# Substitutions in a Minibinder Against an XRE Family Regulator

The target is an XRE family transcriptional regulator from an unclassified Microbacterium.

Target sequence: MTHWLVPLAAALQVSVDDLLRAEDDDDVVIRPTQRTDGARTTWALNRVDGRTMAMKMRLEPVPEISAPRVHPGFDWFLVIEGRVLLQLGDRRIEVTQGEAAEFSTMTPHAISAIDDPAELVMVFDREGQRAHLHR

Starting binder sequence: MERRKKIFMELLKENNPEYYEILMDIKKNHPDKYKEFLKLRDNFVEDFDPDLSEEEFIEKMKKYIPEFMKLFVSTVKRELEKEQ

The predicted pose of the binder on its target:
């Protein structure tokens, strides 16, 4: 350890270990933990305390599709694995790997995996966060 | 809870009487669609932070009820047109 690291850490109000830790990419790389609630597993993909949340989501197929929900904001999602059924008002739309959907979440909606598990990257307004985390 | 559901209905009736009358017509003539409304309303109010003050909750409901009703009524109208 060089003799200047301790004075520099003190001046910046950080530990010496924090200065050295900048080399391991944790300041820009998010390594999320998963949260599972029933057939839905989520990983938070951003830590910005803005209006927009990003999540990876894994959906297991279930025999009975959840009832539609309404919440404030907009959803955008990209299917990265599998296929999903998007119920959007009176519409039933299949969205497959590599495709995206964008819609107002004030329209009654539900998303479910078709036959096999699906994975999505979902971006939505923070105000709708509770609806996305609960079944 | 039950208080938040009551607030939704009171504000709908007081501030959006035309939508309220349409909803009452749906209740009378399409009870299955009214049951869907109740489920959507219940989940909607329950998804708000339970720690919001009643004043904060009322302000959010005044903001969102018109859009909620517009999109629900539009959805019901299109569903009924498909059934005919």
């Amino acid at each position: 350890m060089t003799h200047w690291l301790v004075p520099l850490a003190a001046a910046l109000q950080v530990s010496v270990d924090d200065l050295l830790r900048a080399e391991d990419d944790d300041d820009v790389v998010i390594r999320p933990t998963q949260r599972t609630d029933g057939a839905r597993t989520t990983w938070a993909l951003n830590r910005v305390d803005g209006r927009t949340m990003a999540m990876k989501m894994r959906l297991e197929p279930v025999p009975e599709i959840s009832a539609p929900r309404v919440h404030p904001g907009f959803d955008w999602f990209l299917v990265i694995e599998g296929r999903v059924l998007l119920q959007l008002g009176d519409r039933r739309i299949e969205v497959t790997q590599g495709e995206a959907a964008e819609f107002s979440t004030m329209t009654p909606h539900a998303i479910s995996a078709i036959d096999d598990p699906a994975e999505l990257v979902m971006v939505f307004d923070r105000e709708g966060q509770r609806a996305h985390l609960h079944r | 809870m039950e208080r938040r559901k009551k607030i939704f209905m009171e504000l709908l009736k007081e501030n959006n009487p035309e939508y309220y009358e349409i909803l009452m017509d749906i209740k009378k003539n399409h009870p299955d669609k009214y049951k869907e409304f109740l489920k959507l309303r219940d989940n909607f109010v329950e998804d708000f932070d339970p720690d919001l003050s009643e004043e904060e909750f009322i302000e959010k409901m005044k903001k969102y009820i018109p859009e909620f009703m517009k999109l629900f009524v539009s959805t019901v109208k299109r569903e009924l047109e498909k059934e005919q």

All structures and outcomes here come from computation, not from experiment.

## E46D

The E46D variant is predicted to bind about as well as the starting binder, which remains the parent sequence, the best design so far. Both acidic side chains only graze target R130, so shortening this helix 3 residue changes little.

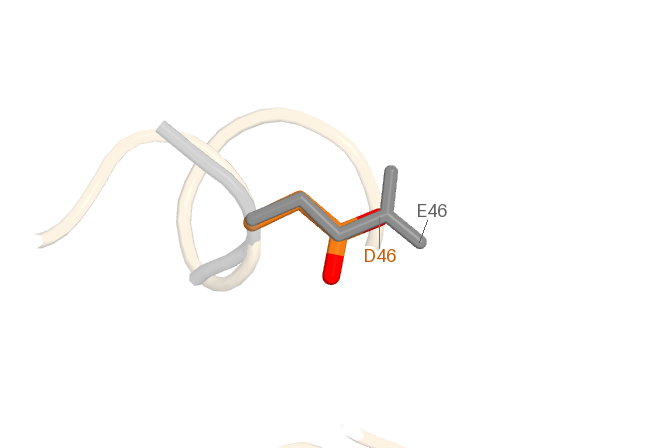
E46D, with no target residue near enough to draw; close-ups show old side chains in gray, new ones in orange and target residues in blue. Dashes in these pictures mark polar contacts in a single prediction; the text goes by what most predictions agree on, which may be fewer bonds.

## L40M/F44M

For L40M/F44M, predicted binding is much lower. In helix 3 of the parent sequence, L40 packs against target P68, R69 and P108, and F44 against target V70, H71, P72 and M106. The variant has no reliable pose. Flexible methionines may fill this largely nonpolar surface poorly, although their effects cannot be separated.

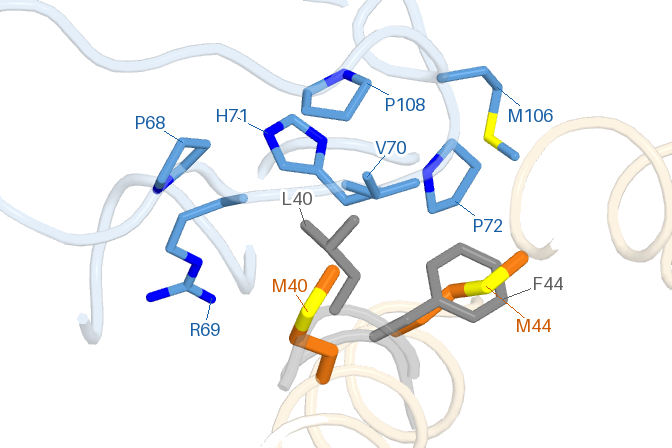
L40M/F44M beside target P68 through P72, M106 and P108.

## L40E/L71T

L40E/L71T is predicted to impair binding severely, leaving no dependable pose. Binder L71, in helix 4, normally rests on target M106 and T107. Threonine shortens its reach, while glutamate at binder position 40 brings a charge near the target's prolines; either could be responsible.

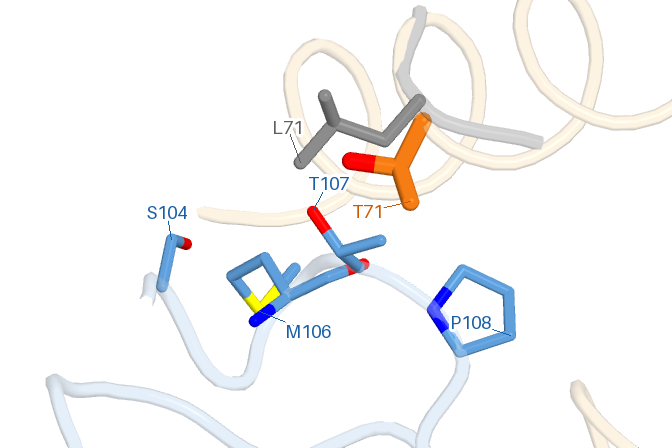
L71T, laid onto the earlier design's pose, near target M106, T107 and P108.

## N43G/D47S

Given N43G/D47S, the variant is expected to surpass the parent sequence in binding, and it becomes the new parent. In helix 3, N43 packed against target R69, while D47 formed a salt bridge with R69 and a backbone hydrogen bond to target R130. The replacements only brush the target, but binder loop residue P50 now packs against R130. Smaller residues may let the binder settle differently, offsetting the lost polar contacts.

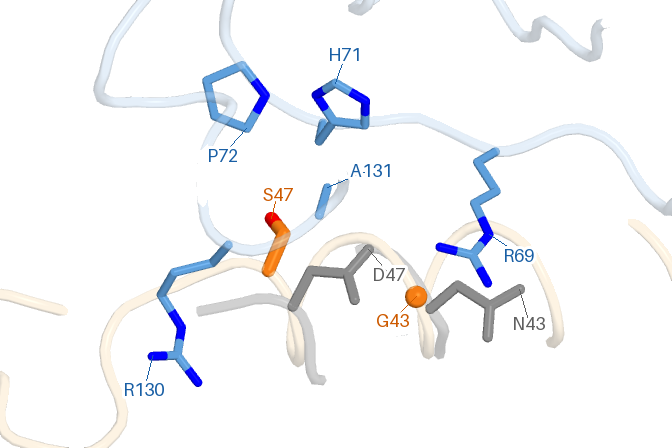
N43G/D47S near target R69, H71, P72, R130 and A131.

## Y64K/L71F/E79D

The modelled interaction between the target and the Y64K/L71F/E79D variant suffers greatly, and no convincing pose emerges. In helix 4, Y64 covered target P72 and M106 and hydrogen-bonded to target E127, L71 lay against M106, and E79 grazed target D90. Replacing an aromatic ring with a charge, or crowding M106 with phenylalanine, could explain the loss.

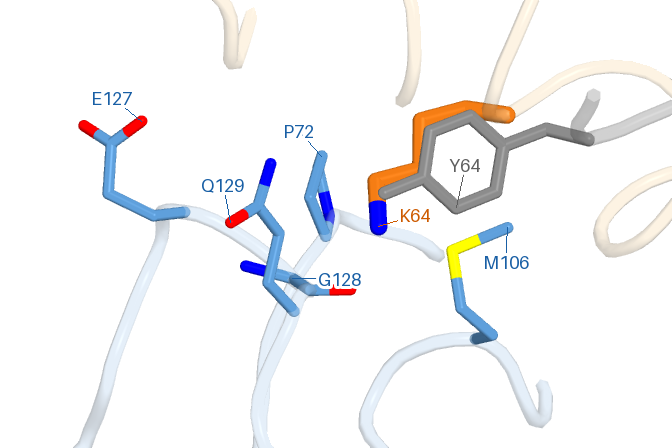
Y64K near target P72, M106 and E127.

## E67I/L71M

The E67I/L71M variant is predicted to bind more weakly than the parent sequence. In helix 4, isoleucine keeps E67's contact with target M106, but M71 leaves M106 for target V70 and P108. Binder L40 also loses target P68 and R69, and binder T75 loses target G89, suggesting that the change disturbs neighboring packing.

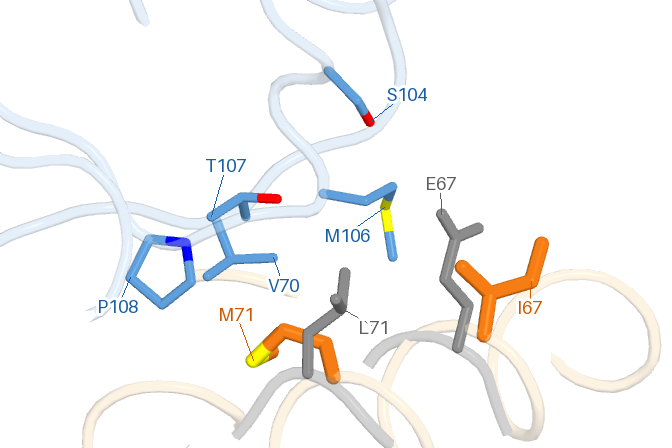
E67I/L71M beside target V70, M106 and P108.

## R78K

For R78K, predicted binding is higher, and the substitution is carried forward. Arginine at this helix 4 position packed against target D90 and formed a salt bridge with it. Lysine retains the packing and the positive charge without the bridge. The contacts do not explain the gain.

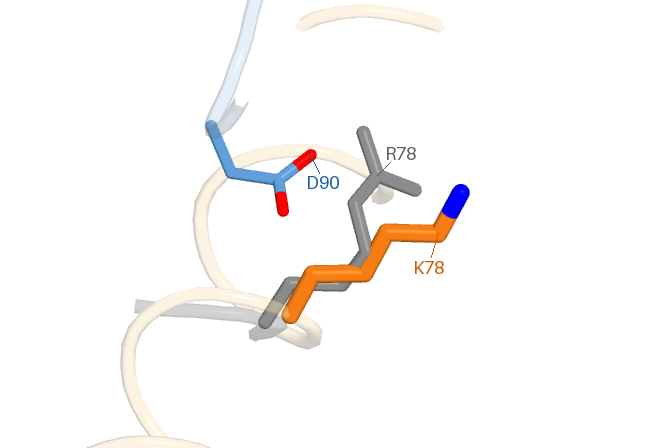
R78K beside target D90.

## F68S/E79D

F68S/E79D is predicted to be a major impairment, with no reliable pose. In helix 4, F68 packed against target V70 and E79 against target D90. Serine probably leaves a hydrophobic gap, although the shorter acid at position 79 may contribute.

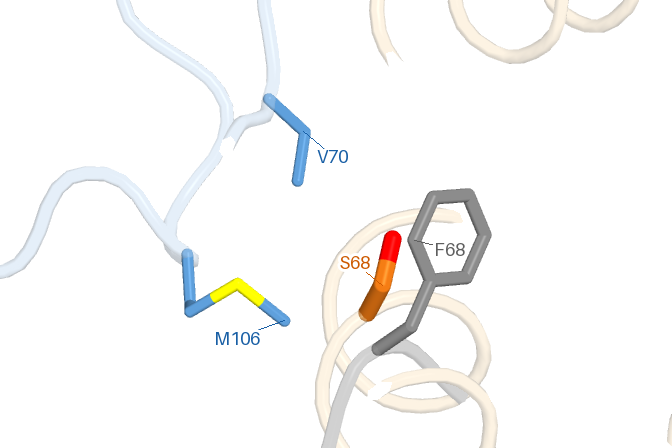
F68S near target V70 and M106.

## F44M/S47G

Given F44M/S47G, the variant is expected to fall far short of the parent sequence in binding, and its placement is uncertain. Binder S47 only skimmed the target, whereas F44 covered target V70, H71, P72 and M106. This second setback involving F44M points toward the lost ring, though glycine could also destabilize helix 3.

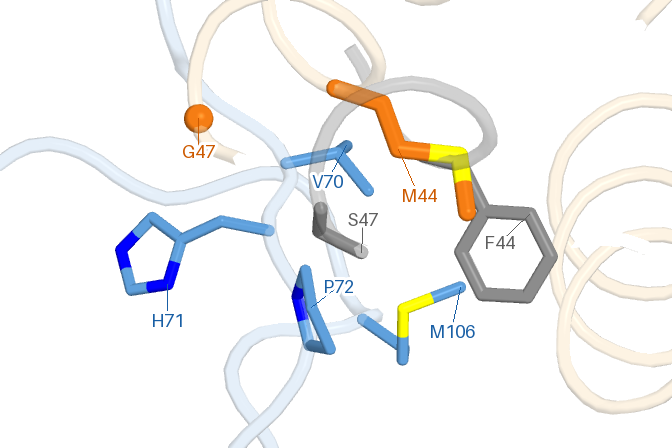
F44M/S47G near target V70, H71, P72 and M106.

## G43S/F44L

The predicted interaction between the target and the G43S/F44L variant suffers. Binder S43 adds packing against target R69 and a hydrogen bond to the backbone of target V70. Binder L44 gains a backbone hydrogen bond with V70 but loses target H71, which binder S47 picks up. Contacts from binder L40, T75 and K78 to target R69, G89 and D90, respectively, disappear, and their loss may outweigh the new bonds.

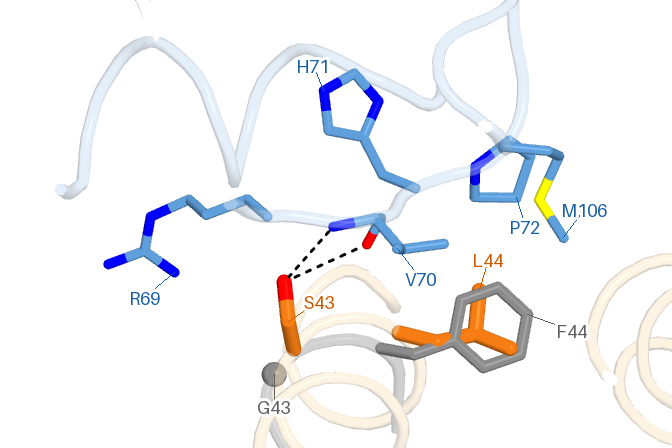
G43S/F44L beside target R69, V70, H71, P72 and M106.

## P50K/K78L

The P50K/K78L variant is expected to show weaker binding than the parent sequence. Lysine in the binder loop loses proline's packing against target R130 and brings a like charge toward it. Binder L78 still touches target D90 but cannot complement its charge. Either change could be costly.

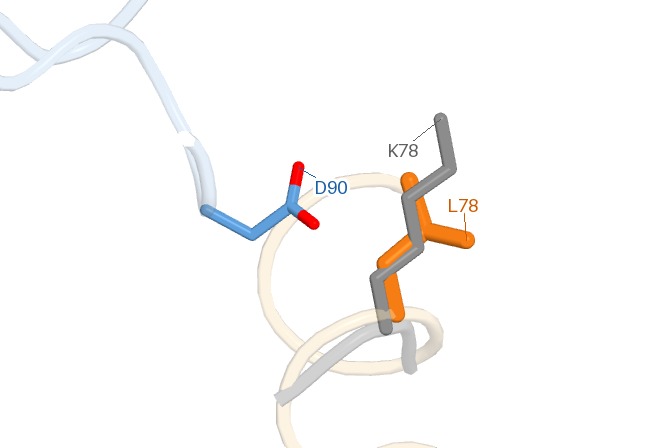
K78L beside target D90.

## K78N/K82H

For K78N/K82H, computed binding is lower. Binder N78 keeps its packing against target D90 and adds a hydrogen bond. Farther along helix 4, however, H82 scarcely reaches D90, whereas K82 formed a salt bridge and hydrogen-bonded to its backbone. This aspartate appears to favor long, positively charged partners.

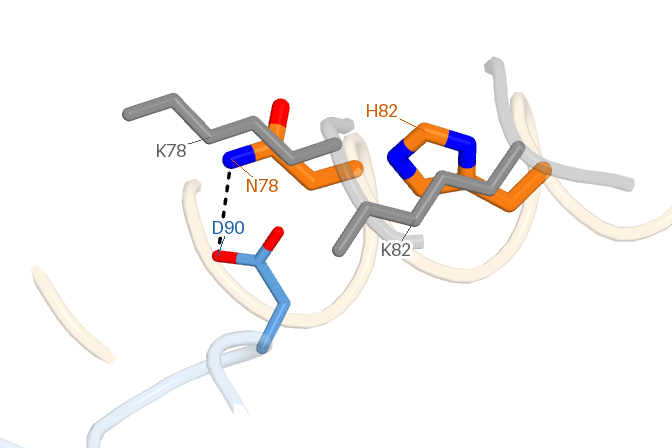
K78N/K82H beside target D90.

## G43S/L71N/E79M

G43S/L71N/E79M probably leaves predicted binding unchanged, so the parent sequence stays. Binder S43 again engages target R69 and V70, and F44 gains a backbone hydrogen bond with V70. Binder N71 trades leucine's packing on target M106 for a hydrogen bond to its backbone and packing on target T107. Binder M79 preserves the contact with target D90. The additional hydrogen bonds bring no evident net benefit.

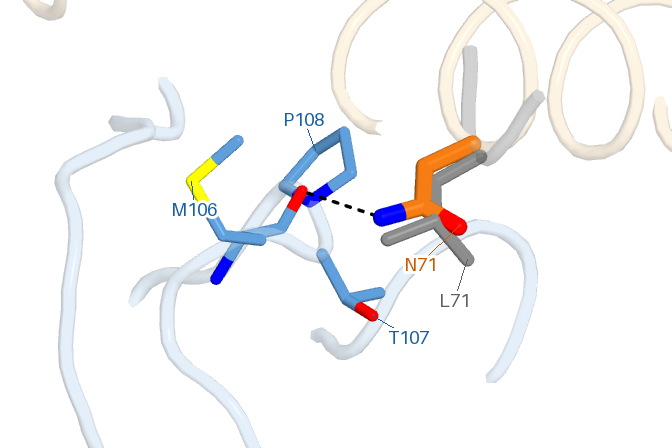
L71N beside target M106, T107 and P108.

## K39G/F57W/L71N

Given K39G/F57W/L71N, the variant is expected to bind better, and it becomes the parent sequence. Binder N71 hydrogen-bonds to the backbone of target M106, this time packing against both M106 and T107. Binder loop residue F48 gains a backbone hydrogen bond to target R130.

Binder positions 39 and 57, in helices 3 and 4, make no lasting target contact before or after, but could influence the fold. Asparagine seems suited to the target's accessible backbone, yet it cannot take sole credit.

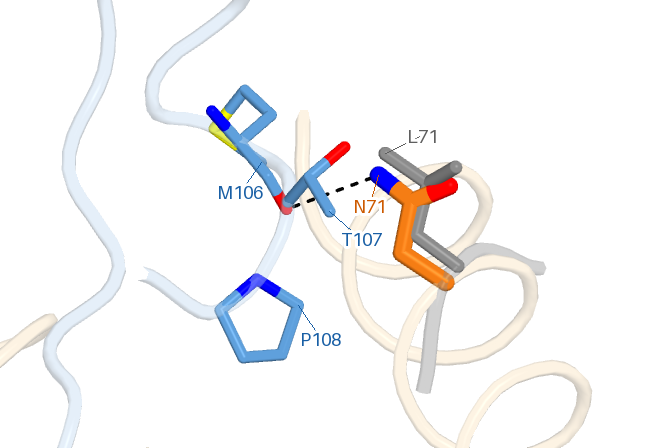
L71N near target M106, T107 and P108.

## F44V/F68L/E79N

The modelled interaction between the target and the F44V/F68L/E79N variant deteriorates sharply, with no credible pose. Both binder phenylalanines packed against target V70, and F44 also covered target H71, P72 and M106. Shrinking them together probably hollows out the interface. The role of binder position 79, previously against target D90, is unresolved.

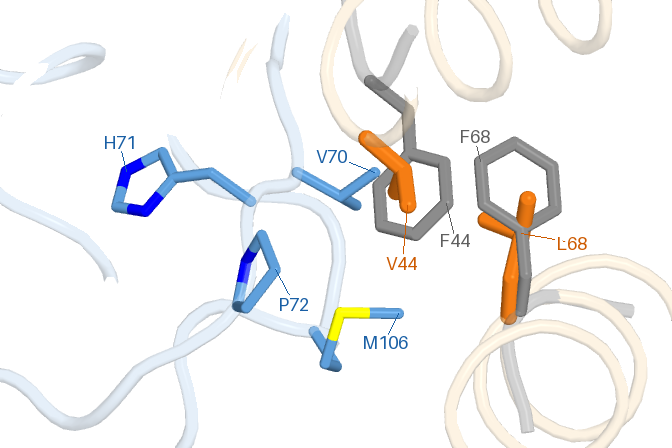
F44V/F68L near target V70, H71, P72 and M106.

## Y64F/E67D/N71M

The Y64F/E67D/N71M variant is predicted to bind far more weakly than the parent sequence. All three positions withdraw from target M106: F64 retains only target P72, D67 hardly reaches M106, and M71 shifts to target V70 and P108, forfeiting the backbone hydrogen bond. Binder L40 again loses target P68 and R69, and F48 loses its bond to target R130. A new salt bridge between binder K60 and target E127 apparently cannot compensate.

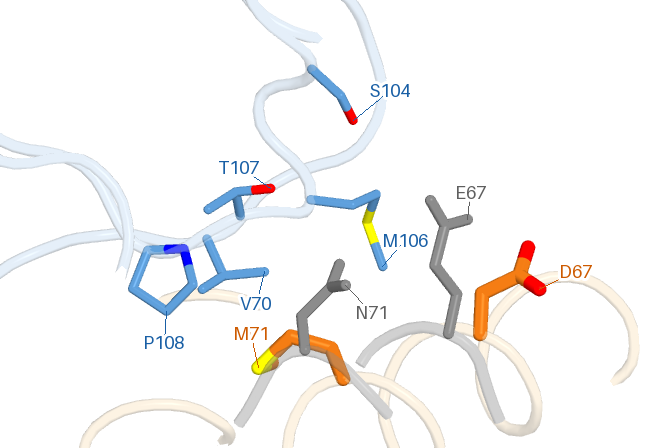
E67D/N71M near target V70, M106 and P108.

## E36F/F44L/E79M

For E36F/F44L/E79M, predicted binding is roughly steady, and the parent sequence is retained. In helix 3, F36 packs against target P68 and P108, where glutamate only grazed P68. Binder L44 gives up target V70, which binder L40 now contacts, and M79 only brushes target G89 and D90. Added nonpolar packing may offset the smaller residue at position 44.

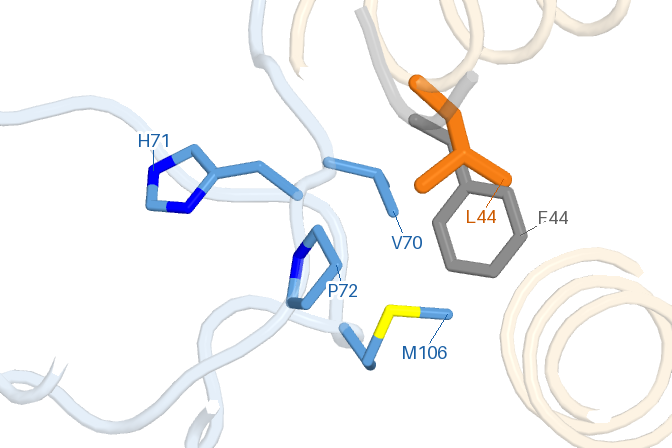
F44L beside target V70, H71, P72 and M106.

## F48V/F68Y

F48V/F68Y is predicted to impair binding. Binder V48 still touches target P72 but loses the backbone hydrogen bond to target R130. Binder Y68 stays against target V70, adding a hydroxyl at a nonpolar contact. Either effect may outweigh the contacts that binder L40 and S47 gain with target V70 and H71.

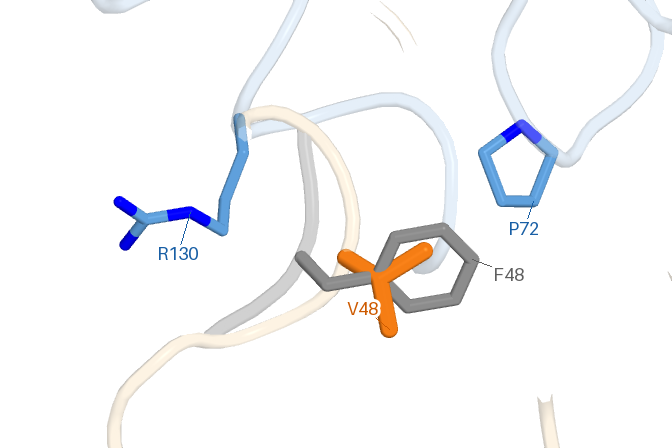
F48V near target P72 and R130.

## Y19D

Given Y19D, the variant is expected to bind about as well as the parent sequence, which is kept. Neither residue at this helix 2 position makes a persistent target contact, consistent with the neutral result.

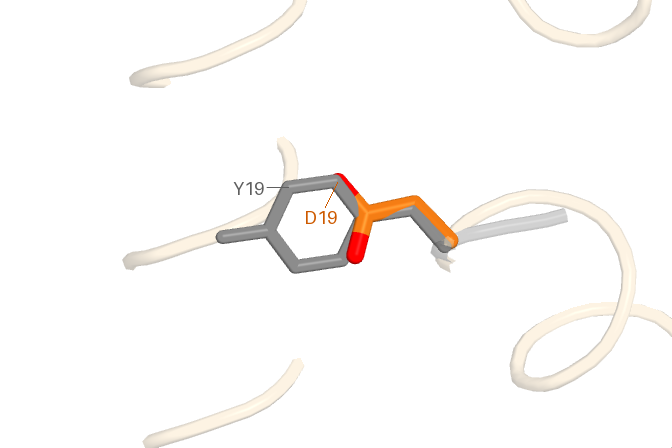
Y19D, with no target residue close enough to draw.

## The resulting binder and the target's preferences

The best design carries K39G/N43G/D47S/F57W/L71N/R78K. It has a confidently modelled interface and is predicted to bind far better than the starting binder.

Final binder sequence: MERRKKIFMELLKENNPEYYEILMDIKKNHPDKYKEFLGLRDGFVESFDPDLSEEEWIEKMKKYIPEFMKNFVSTVKKELEKEQ

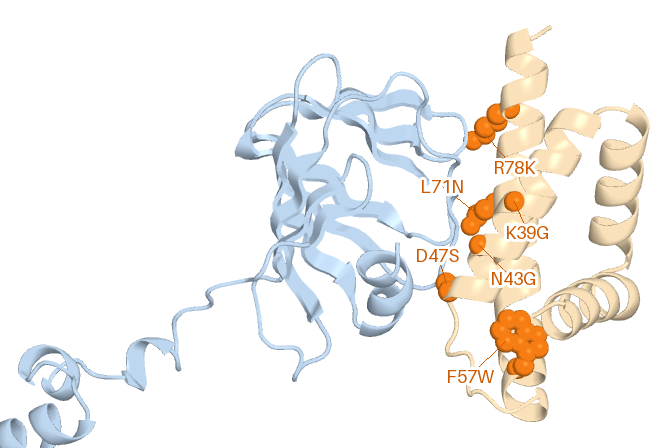
The final complex, with the target pale blue, the binder pale orange and side chains that differ from the start as orange spheres.

The predictions favor large hydrophobic side chains over the target surface spanning P68 through P72, M106 and P108. Binder L40, F44, F48, Y64 and F68 supply them. Leucine can stand in at position 44 in some combinations, whereas variants with methionine or valine there lose their pose.

Around this core, the favored binder has small residues at 43 and 47, proline at 50 against target R130, glutamate at 67 against target M106, and asparagine at 71 bonding to the M106 backbone. Its T75 rests on target G89, while K78 and K82 flank target D90.

The predictions discourage shrinking several core residues together, putting charges at binder positions 40 or 64, placing methionine at 71, and replacing the lysines near target D90 with neutral residues. Most of these preferences are inferred from combined substitutions. Extra salt bridges and hydrogen bonds do not by themselves improve predicted binding, and appear most useful when the surrounding packing survives.